The target was cyclic pyranopterin monophosphate synthase from Treponema phagedenis, possibly a single domain of it: MNTLTHFDERGNARMVDISNKSVTKRKAVACGKITMNNNVFEKIKNKEIEKGDVLTVAQVAGIMAAKKTSDLIPMTHPINTEKLALSFELDETEHSVIAVCEAEIYAKTGIEIEVITGVSIALITIYDMVKALDRSMVISDIKLVHKSGGKSGEYNRT

The starting design was a 64-residue minibinder: MIRTIEHEIDENGDNILYIEDDDGEEKKFKLDSKGLAELYKYLKEEEGQSEEIIDEIIRKLKSI

Predicted structure:
């Protein structure tokens, strides 16, 4: 079913009607990255940023943002996640921090936008905390990696 | 370093935070007054966070 659902018959934006949908277990995973110069990357890796571990702050910020997505992204439904995790991986070759956000919920609607939001805000938080050291950092590759449990079925990025 | 932070709601409806480091070691914190005090200590003593940053983290987690 590949119909645009956030628009009515006149083309106006709307929230998707979920009144007839069953509560199911739903999962989504998103990822993204921030690429920086070697000096900033090494400082993050070695916990040398003076205010503390930037990654921990970013993880908390991302988790909170994912939970507050309906406050930020119009037309999304309020949800209460059962499980929400945010992880980082370091890519020493590209000097990148890779964020992965995963969530599980029992709900009538999916959580794709929530995990994408979590990744996005986590990466923005890293940028904000270290921007004085590298103005040329790039946030990129924010994307859905996996979803399951809805009527539209499973998605896995190849 | 901390690899993963996870929030769960447990079987009693309590908010639980899990922190896993690169070695696979996991710490568990219930997000009530006592557990937040334990998290504060962990972030300060084992992770070396500044008190200003820890205060902000705790404030955000209290809003869960």
């Amino acid at each position: 079913m590949n119909t645009l659902t956030h628009f009515d018959e006149r083309g106006n934006a709307r929230m998707v009607d979920i009144s007839n949908k069953s509560v199911t277990k739903r999962k989504a995973v998103a990822c993204g990255k921030i690429t920086m110069n070697n000096n900033v990357f090494e400082k993050i890796k070695n916990k040398e940023i003076e205010k503390g571990d930037v990654l921990t702050v970013a993880q908390v910020a991302g988790i909170m943002a994912a939970k507050k997505t309906s406050d930020l992204i119009p037309m999304t439904h309020p949800i209460n996640t059962e499980k929400l995790a945010l992880s980082f991986e370091l890519d020493e070759t590209e000097h990148s921090v890779i964020a992965v956000c995963e969530a599980e919920i029992y709900a009538k609607t999916g959580i794709e936008i929530e995990v994408i939001t979590g990744v996005s805000i986590a990466l923005i938080t890293i940028y904000d905390m270290v921007k004085a050291l590298d103005r040329s950092m790039v946030i990129s590759d924010i994307k859905l990696v996996h979803k399951s449990g809805g009527k539209s079925g499973e998605y896995n990025r190849t | 370093m901390i690899r993963t932070i996870e929030h769960e709601i447990d079987e009693n409806g309590d908010n639980i935070l899990y922190i896993e480091d690169d070695d696979g070691e996991e710490k568990k914190f219930k997000l009530d007054s006592k557990g937040l005090a334990e998290l504060y200590k962990y972030l300060k003593e084992e992770e070396g966070q500044s008190e200003e940053i820890i205060d902000e983290i705790i404030r955000k987690l209290k809003s869960i």

The site combined a target strand, E82 to L90, with a neighbouring helical face running from L55 to K68 and nearby loop residues such as K47 and D53. The binder's first strand paired with the target strand through backbone hydrogen bonds, while its second helix lay against the helical face. All structures and binding effects described here were computed, not measured in a laboratory. Each design was made from, and compared with, the best one so far, called the parent.

The first design carried R3N and I57V. Binder R3 had paired with the backbone of target F88 and formed a salt bridge with E89, while binder I57 rested on target V60. Once these mutations were made, the predicted interaction was undermined. N3 lost both the pairing and the salt bridge, and the smaller valine still reached V60. A loosened strand end may have been the cause.

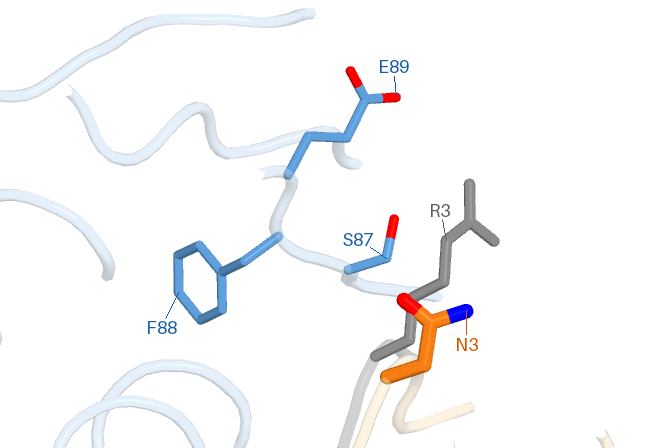
R3N near target S87, F88 and E89, with the old side chain gray, the new one orange and the target's residues blue. Here and below, any dashes link polar atoms that lie close in one sampled model; the description keeps to bonds found in a majority of the models.

Next came Q49M and I57L. In a binder loop, Q49 had hydrogen-bonded to target T56 and the backbone of D53; I57 touched target V60. The variant showed a gain in predicted affinity and became the parent. M49 lay against target G52 and T56, and L57 reached target V57 as well as V60. Broader nonpolar contact probably outweighed the lost hydrogen bonds, though neither mutation could be credited alone.

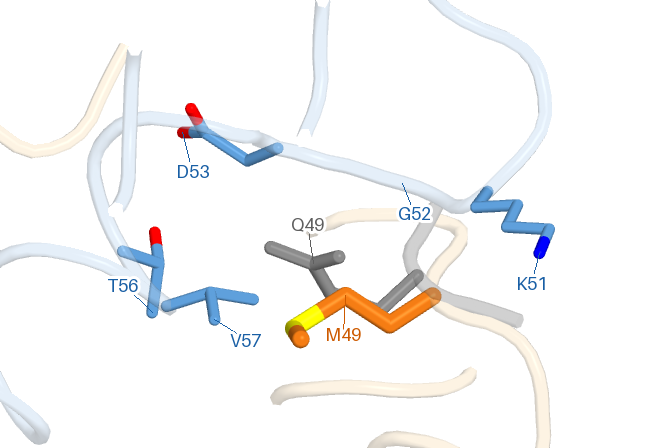
Q49M beside target K51, G52, D53, T56 and V57.

The binder was then altered by L57F and K60F in its second helix, where L57 covered target V57 and V60 and K60 only grazed target M64. Its modelled grip was loosened. F57 met target V60 and M64, and F60 spread over M64, K67 and K68. However, F57 gave up target V57, and binder I5 lost target I63. The rings may have crowded out a better fit.

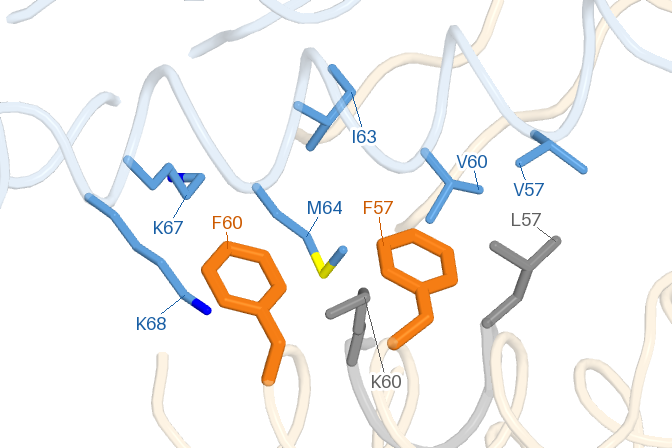
L57F and K60F against target V57, V60, I63, M64, K67 and K68.

Another design combined I53T and K60Q. Binder I53 had leaned on target K51, and K60 sat at the margin of target M64. With these introduced, what we saw was tighter predicted binding, and this design became the parent. T53 merely brushed target V57, and Q60 skimmed target V60, M64 and K68, so the contacts did not explain the gain. Removing a positive charge near target K67 and K68 may have contributed.

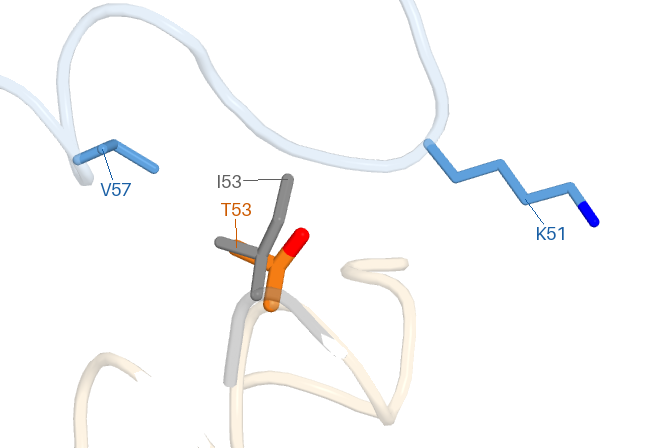
I53T near target K51 and V57.

E47D and L57Y followed. Binder E47 formed a salt bridge with target K47, close to the like charge of D53, and L57 sat on the target's two valines. These mutations brought a large decline in predicted binding. The complex could not be modelled reliably. Aspartate has less reach than glutamate, and tyrosine puts a bulky ring and a hydroxyl at a nonpolar patch; either could have mattered.

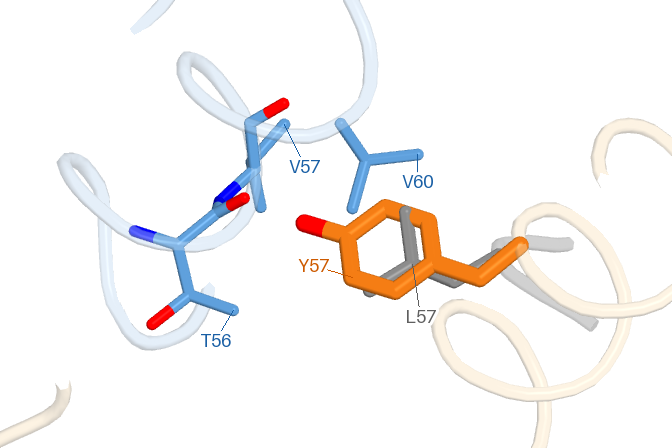
L57Y near target T56, V57 and V60.

The next pair was I5F and Q60R. Binder I5 nestled against target Q59 and I63 while its backbone paired with L86, and Q60 made only glancing contacts. This binder was predicted to hold the target much more loosely. F5 kept those partners and added target T56 and V60, while R60 stayed peripheral. The ring may have been too large for the space between strand and helix, or arginine may have restored an unfavourable charge.

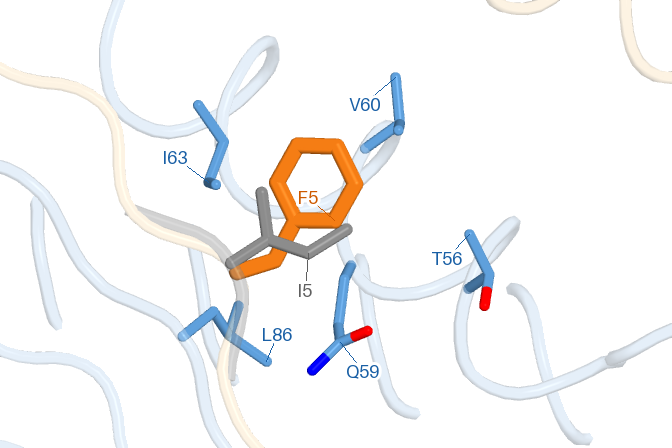
I5F among target T56, Q59, V60, I63 and L86.

I5H and E47I replaced the binder's contact with target Q59 and I63 and its salt-bridge partner for target K47. Once they were made, the predicted interaction was severely undermined. No trustworthy binding arrangement emerged. Plausibly, a polar ring suited the partly nonpolar surroundings of position 5 poorly, and isoleucine offered the lysine no polar partner.

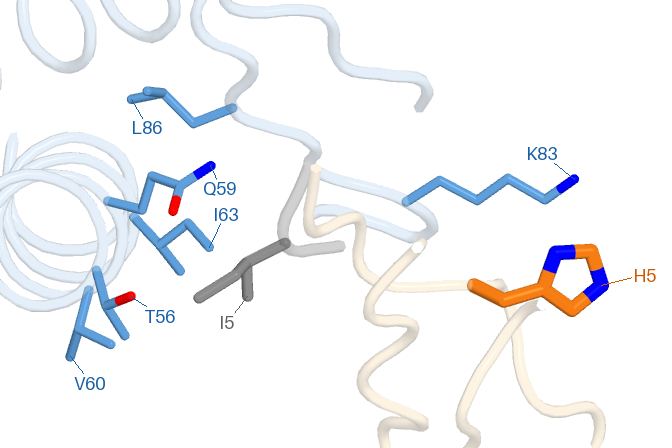
I5H, laid onto the parent's pose, with target T56, Q59, V60, I63, K83 and L86.

In the design with E8D and L61F, the residues replaced had rested on target K83 and V60, respectively. The variant showed a loss of predicted affinity. The shorter D8 hardly reached K83, while F61 touched target V60 and M64, and the hydrogen bond from binder T4 to target S87 disappeared. The added bulk may have shifted the binder, although the shortened acid was also a candidate.

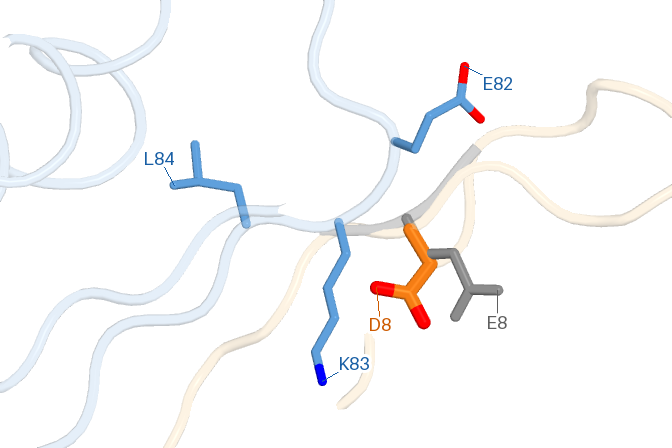
E8D beside target E82, K83 and L84.

The binder was next altered by E47Q and S63Q. E47 had been paired with target K47, and binder S63 lay just within reach of target M64. The modelled grip was kept about as it was, and the parent was retained. Q47 hydrogen-bonded to K47, and Q63 to target K68. Losing the salt bridge may have been offset by these bonds or by relief from the repulsion of target D53.

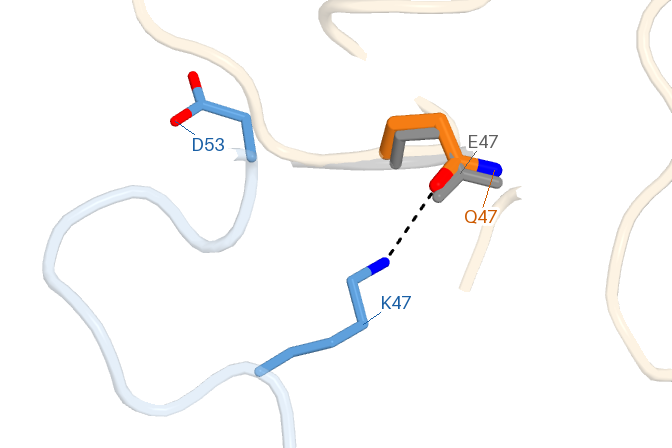
E47Q near target K47 and D53.

R3V and M49I changed the arginine that bridged to target E89 and the methionine on target T56. With both introduced, we saw steady predicted binding, and the parent stayed. V3 lost the salt bridge but kept the backbone bonds to target Q59 and F88, while I49 touched target G52 and T56. Valine favours strands, and the contrast with R3N suggested that the pairing mattered more than the charge.

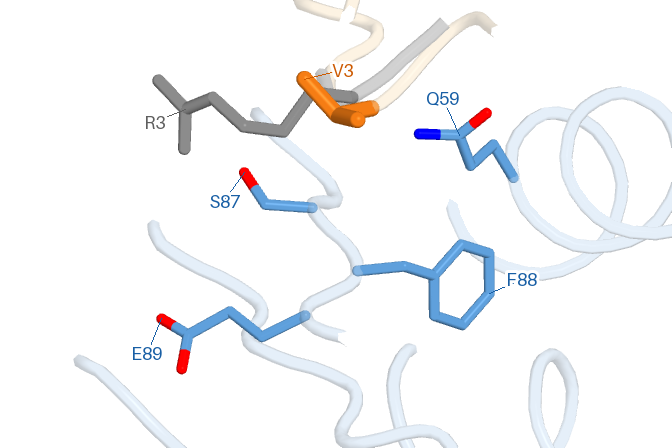
R3V with target Q59, S87, F88 and E89.

Then came I2L and E6L, at binder positions that rested on target T56 and A85. The result was a decline in predicted binding. L6 stayed on A85, but L2 moved to target E89. Binder R3 swung from E89 toward target D53 and the like-charged K47, and binder M1 left target L55. The start of the chain had apparently rearranged, perhaps because leucine lacks isoleucine's branch next to the backbone.

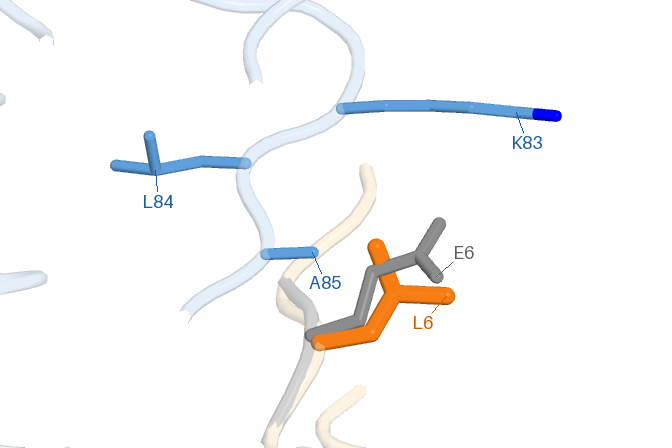
E6L beside target K83, L84 and A85.

Y18T was paired with E47Q. Y18, in the binder's second strand, had no lasting contact with the target, whereas E47 bridged to target K47. This binder was predicted to bind about as well as the parent, which was kept. T18 also stayed off the interface, and Q47 only brushed K47. Again the salt bridge seemed dispensable when glutamine took its place.

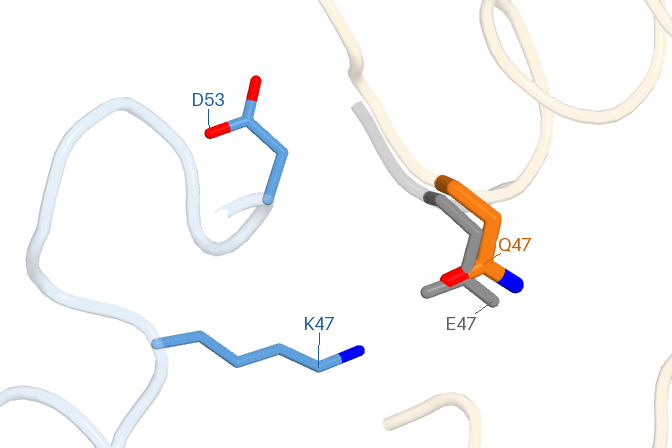
E47Q with target K47 and D53.

M1Y and E8D changed binder residues that lay on target L55 and L90 and on target K83, respectively. Once they were made, the predicted interaction was preserved, and the parent was unchanged. Y1 kept both leucines and added target K47, D8 drew back from K83, and binder R3 lost its salt bridge. The chain end seemed to have room for a ring. Tolerance of E8D here also pointed toward L61F as the earlier culprit, without proving it.

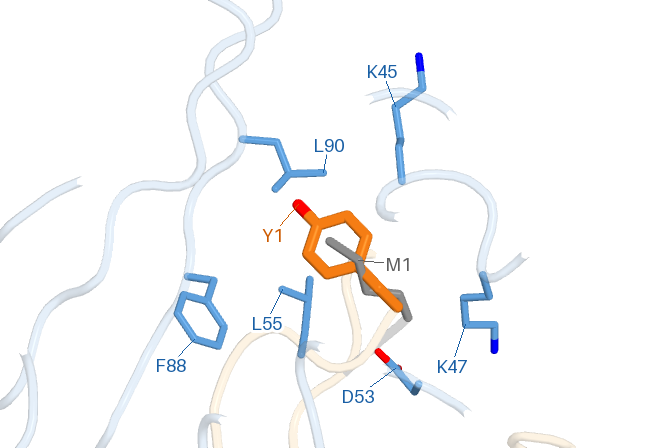
M1Y among target K45, K47, D53, L55, F88 and L90.

A further design carried R3Y and E6D. Binder R3 had bonded to target Q59, F88 and E89, and E6 lay over target A85. The variant showed a large loss of predicted affinity. Its placement on the target was too uncertain to interpret. Aspartate is a poor strand former and may have weakened the pairing, though the bulky tyrosine could also have interfered.

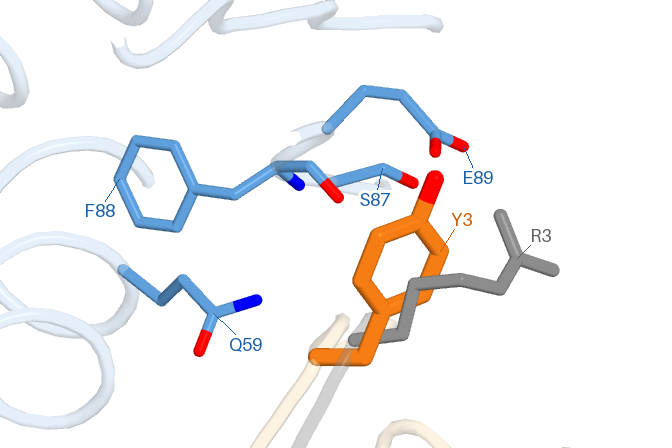
R3Y, laid onto the parent's pose, near target Q59, S87, F88 and E89.

The binder was also altered by I2T and I9M. I2 had touched target T56, and I9 paired with the backbone of target E82. The modelled grip was greatly loosened. M9 kept its pairing, but T2 left T56 and only skirted target S87 to E89. As with I2L, binder R3 turned toward target D53 and M1 lost target L55. Since threonine is branched like isoleucine, branching alone evidently could not hold this segment in place.

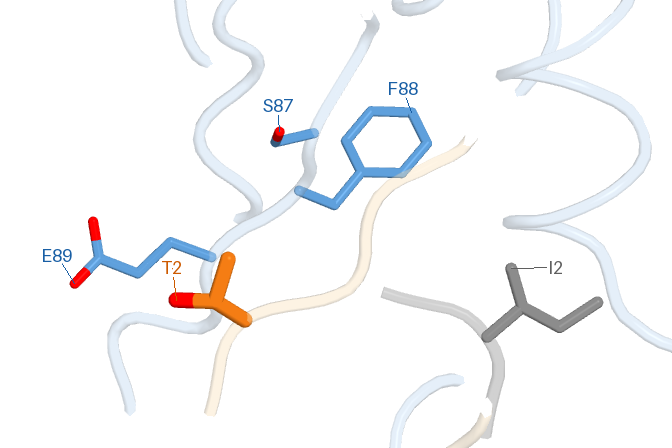
I2T near target S87, F88 and E89, with the old binder laid onto the new pose.

E6Y and E8K replaced the binder glutamates lying on target A85 and K83. With these introduced, we saw far looser predicted binding. Both new side chains kept those neighbours, but binder R3 lost its salt bridge and T4 its hydrogen bond to target S87. Removing the acids and adding a lysine beside K83 probably made the electrostatics less favourable.

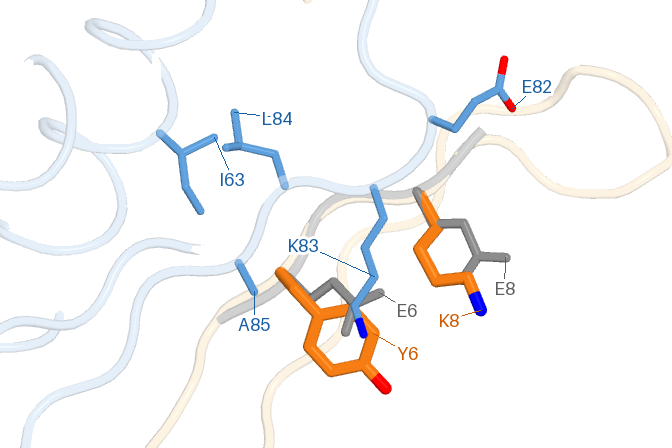
E6Y and E8K with target I63, E82, K83, L84 and A85.

I2F and E6D again changed the binder residues on target T56 and A85. What they gave was a steep decline in predicted binding. D6 remained on A85, while F2 moved to target E89, binder R3 turned toward target D53, and M1 lost target L55. Every replacement of I2 had thus come with this rearrangement, which suggested that isoleucine anchored the segment. Aspartate in the strand may have added to the cost.

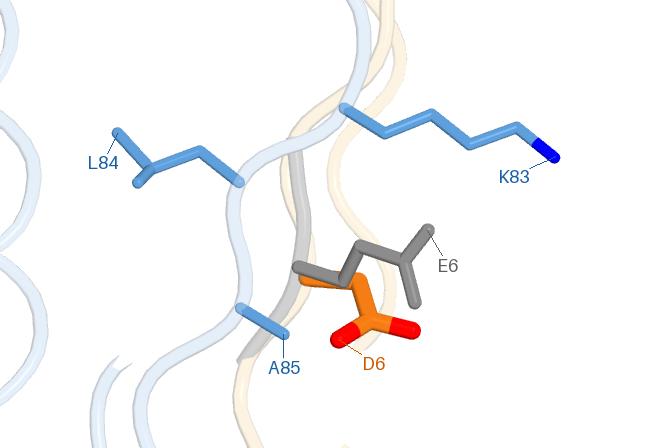
E6D beside target K83, L84 and A85.

The best design overall carried Q49M, I53T, I57L and K60Q, and was predicted to bind far better than the start, with a confidently modelled interface: MIRTIEHEIDENGDNILYIEDDDGEEKKFKLDSKGLAELYKYLKEEEGMSEETIDELIRQLKSI

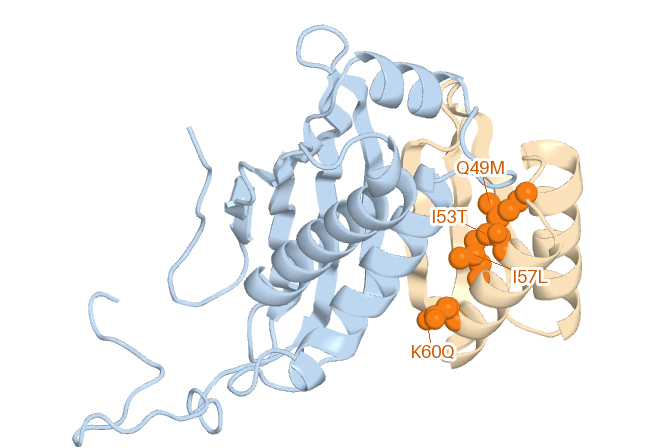
The final complex, with the target pale blue, the binder pale orange and side chains that differ from the start shown as orange spheres.

For this target, the predictions favoured an intact strand pairing, from binder positions 3, 5, 7 and 9 to target F88, L86, L84 and E82. Along that strand they favoured isoleucine at 2 against target T56, isoleucine at 5 against Q59 and I63, glutamate at 6 and an acid at 8 near K83. Position 3 accepted arginine or valine, and position 1 methionine or tyrosine. Binder H7 and I64 on target K67 were never varied.

On the helical face, the predictions favoured medium-sized aliphatic side chains: methionine or isoleucine at binder position 49 on target T56, and leucines at 57 and 61 over target V60. Neutral polar residues suited positions 53 and 60, and glutamate or glutamine suited 47. The changes to avoid were rings at 5, 57, 60 or 61, positive charge at 8 or 60, and replacements of I2 or E6. Because mutations always came in pairs, these preferences remained inferences about individual positions.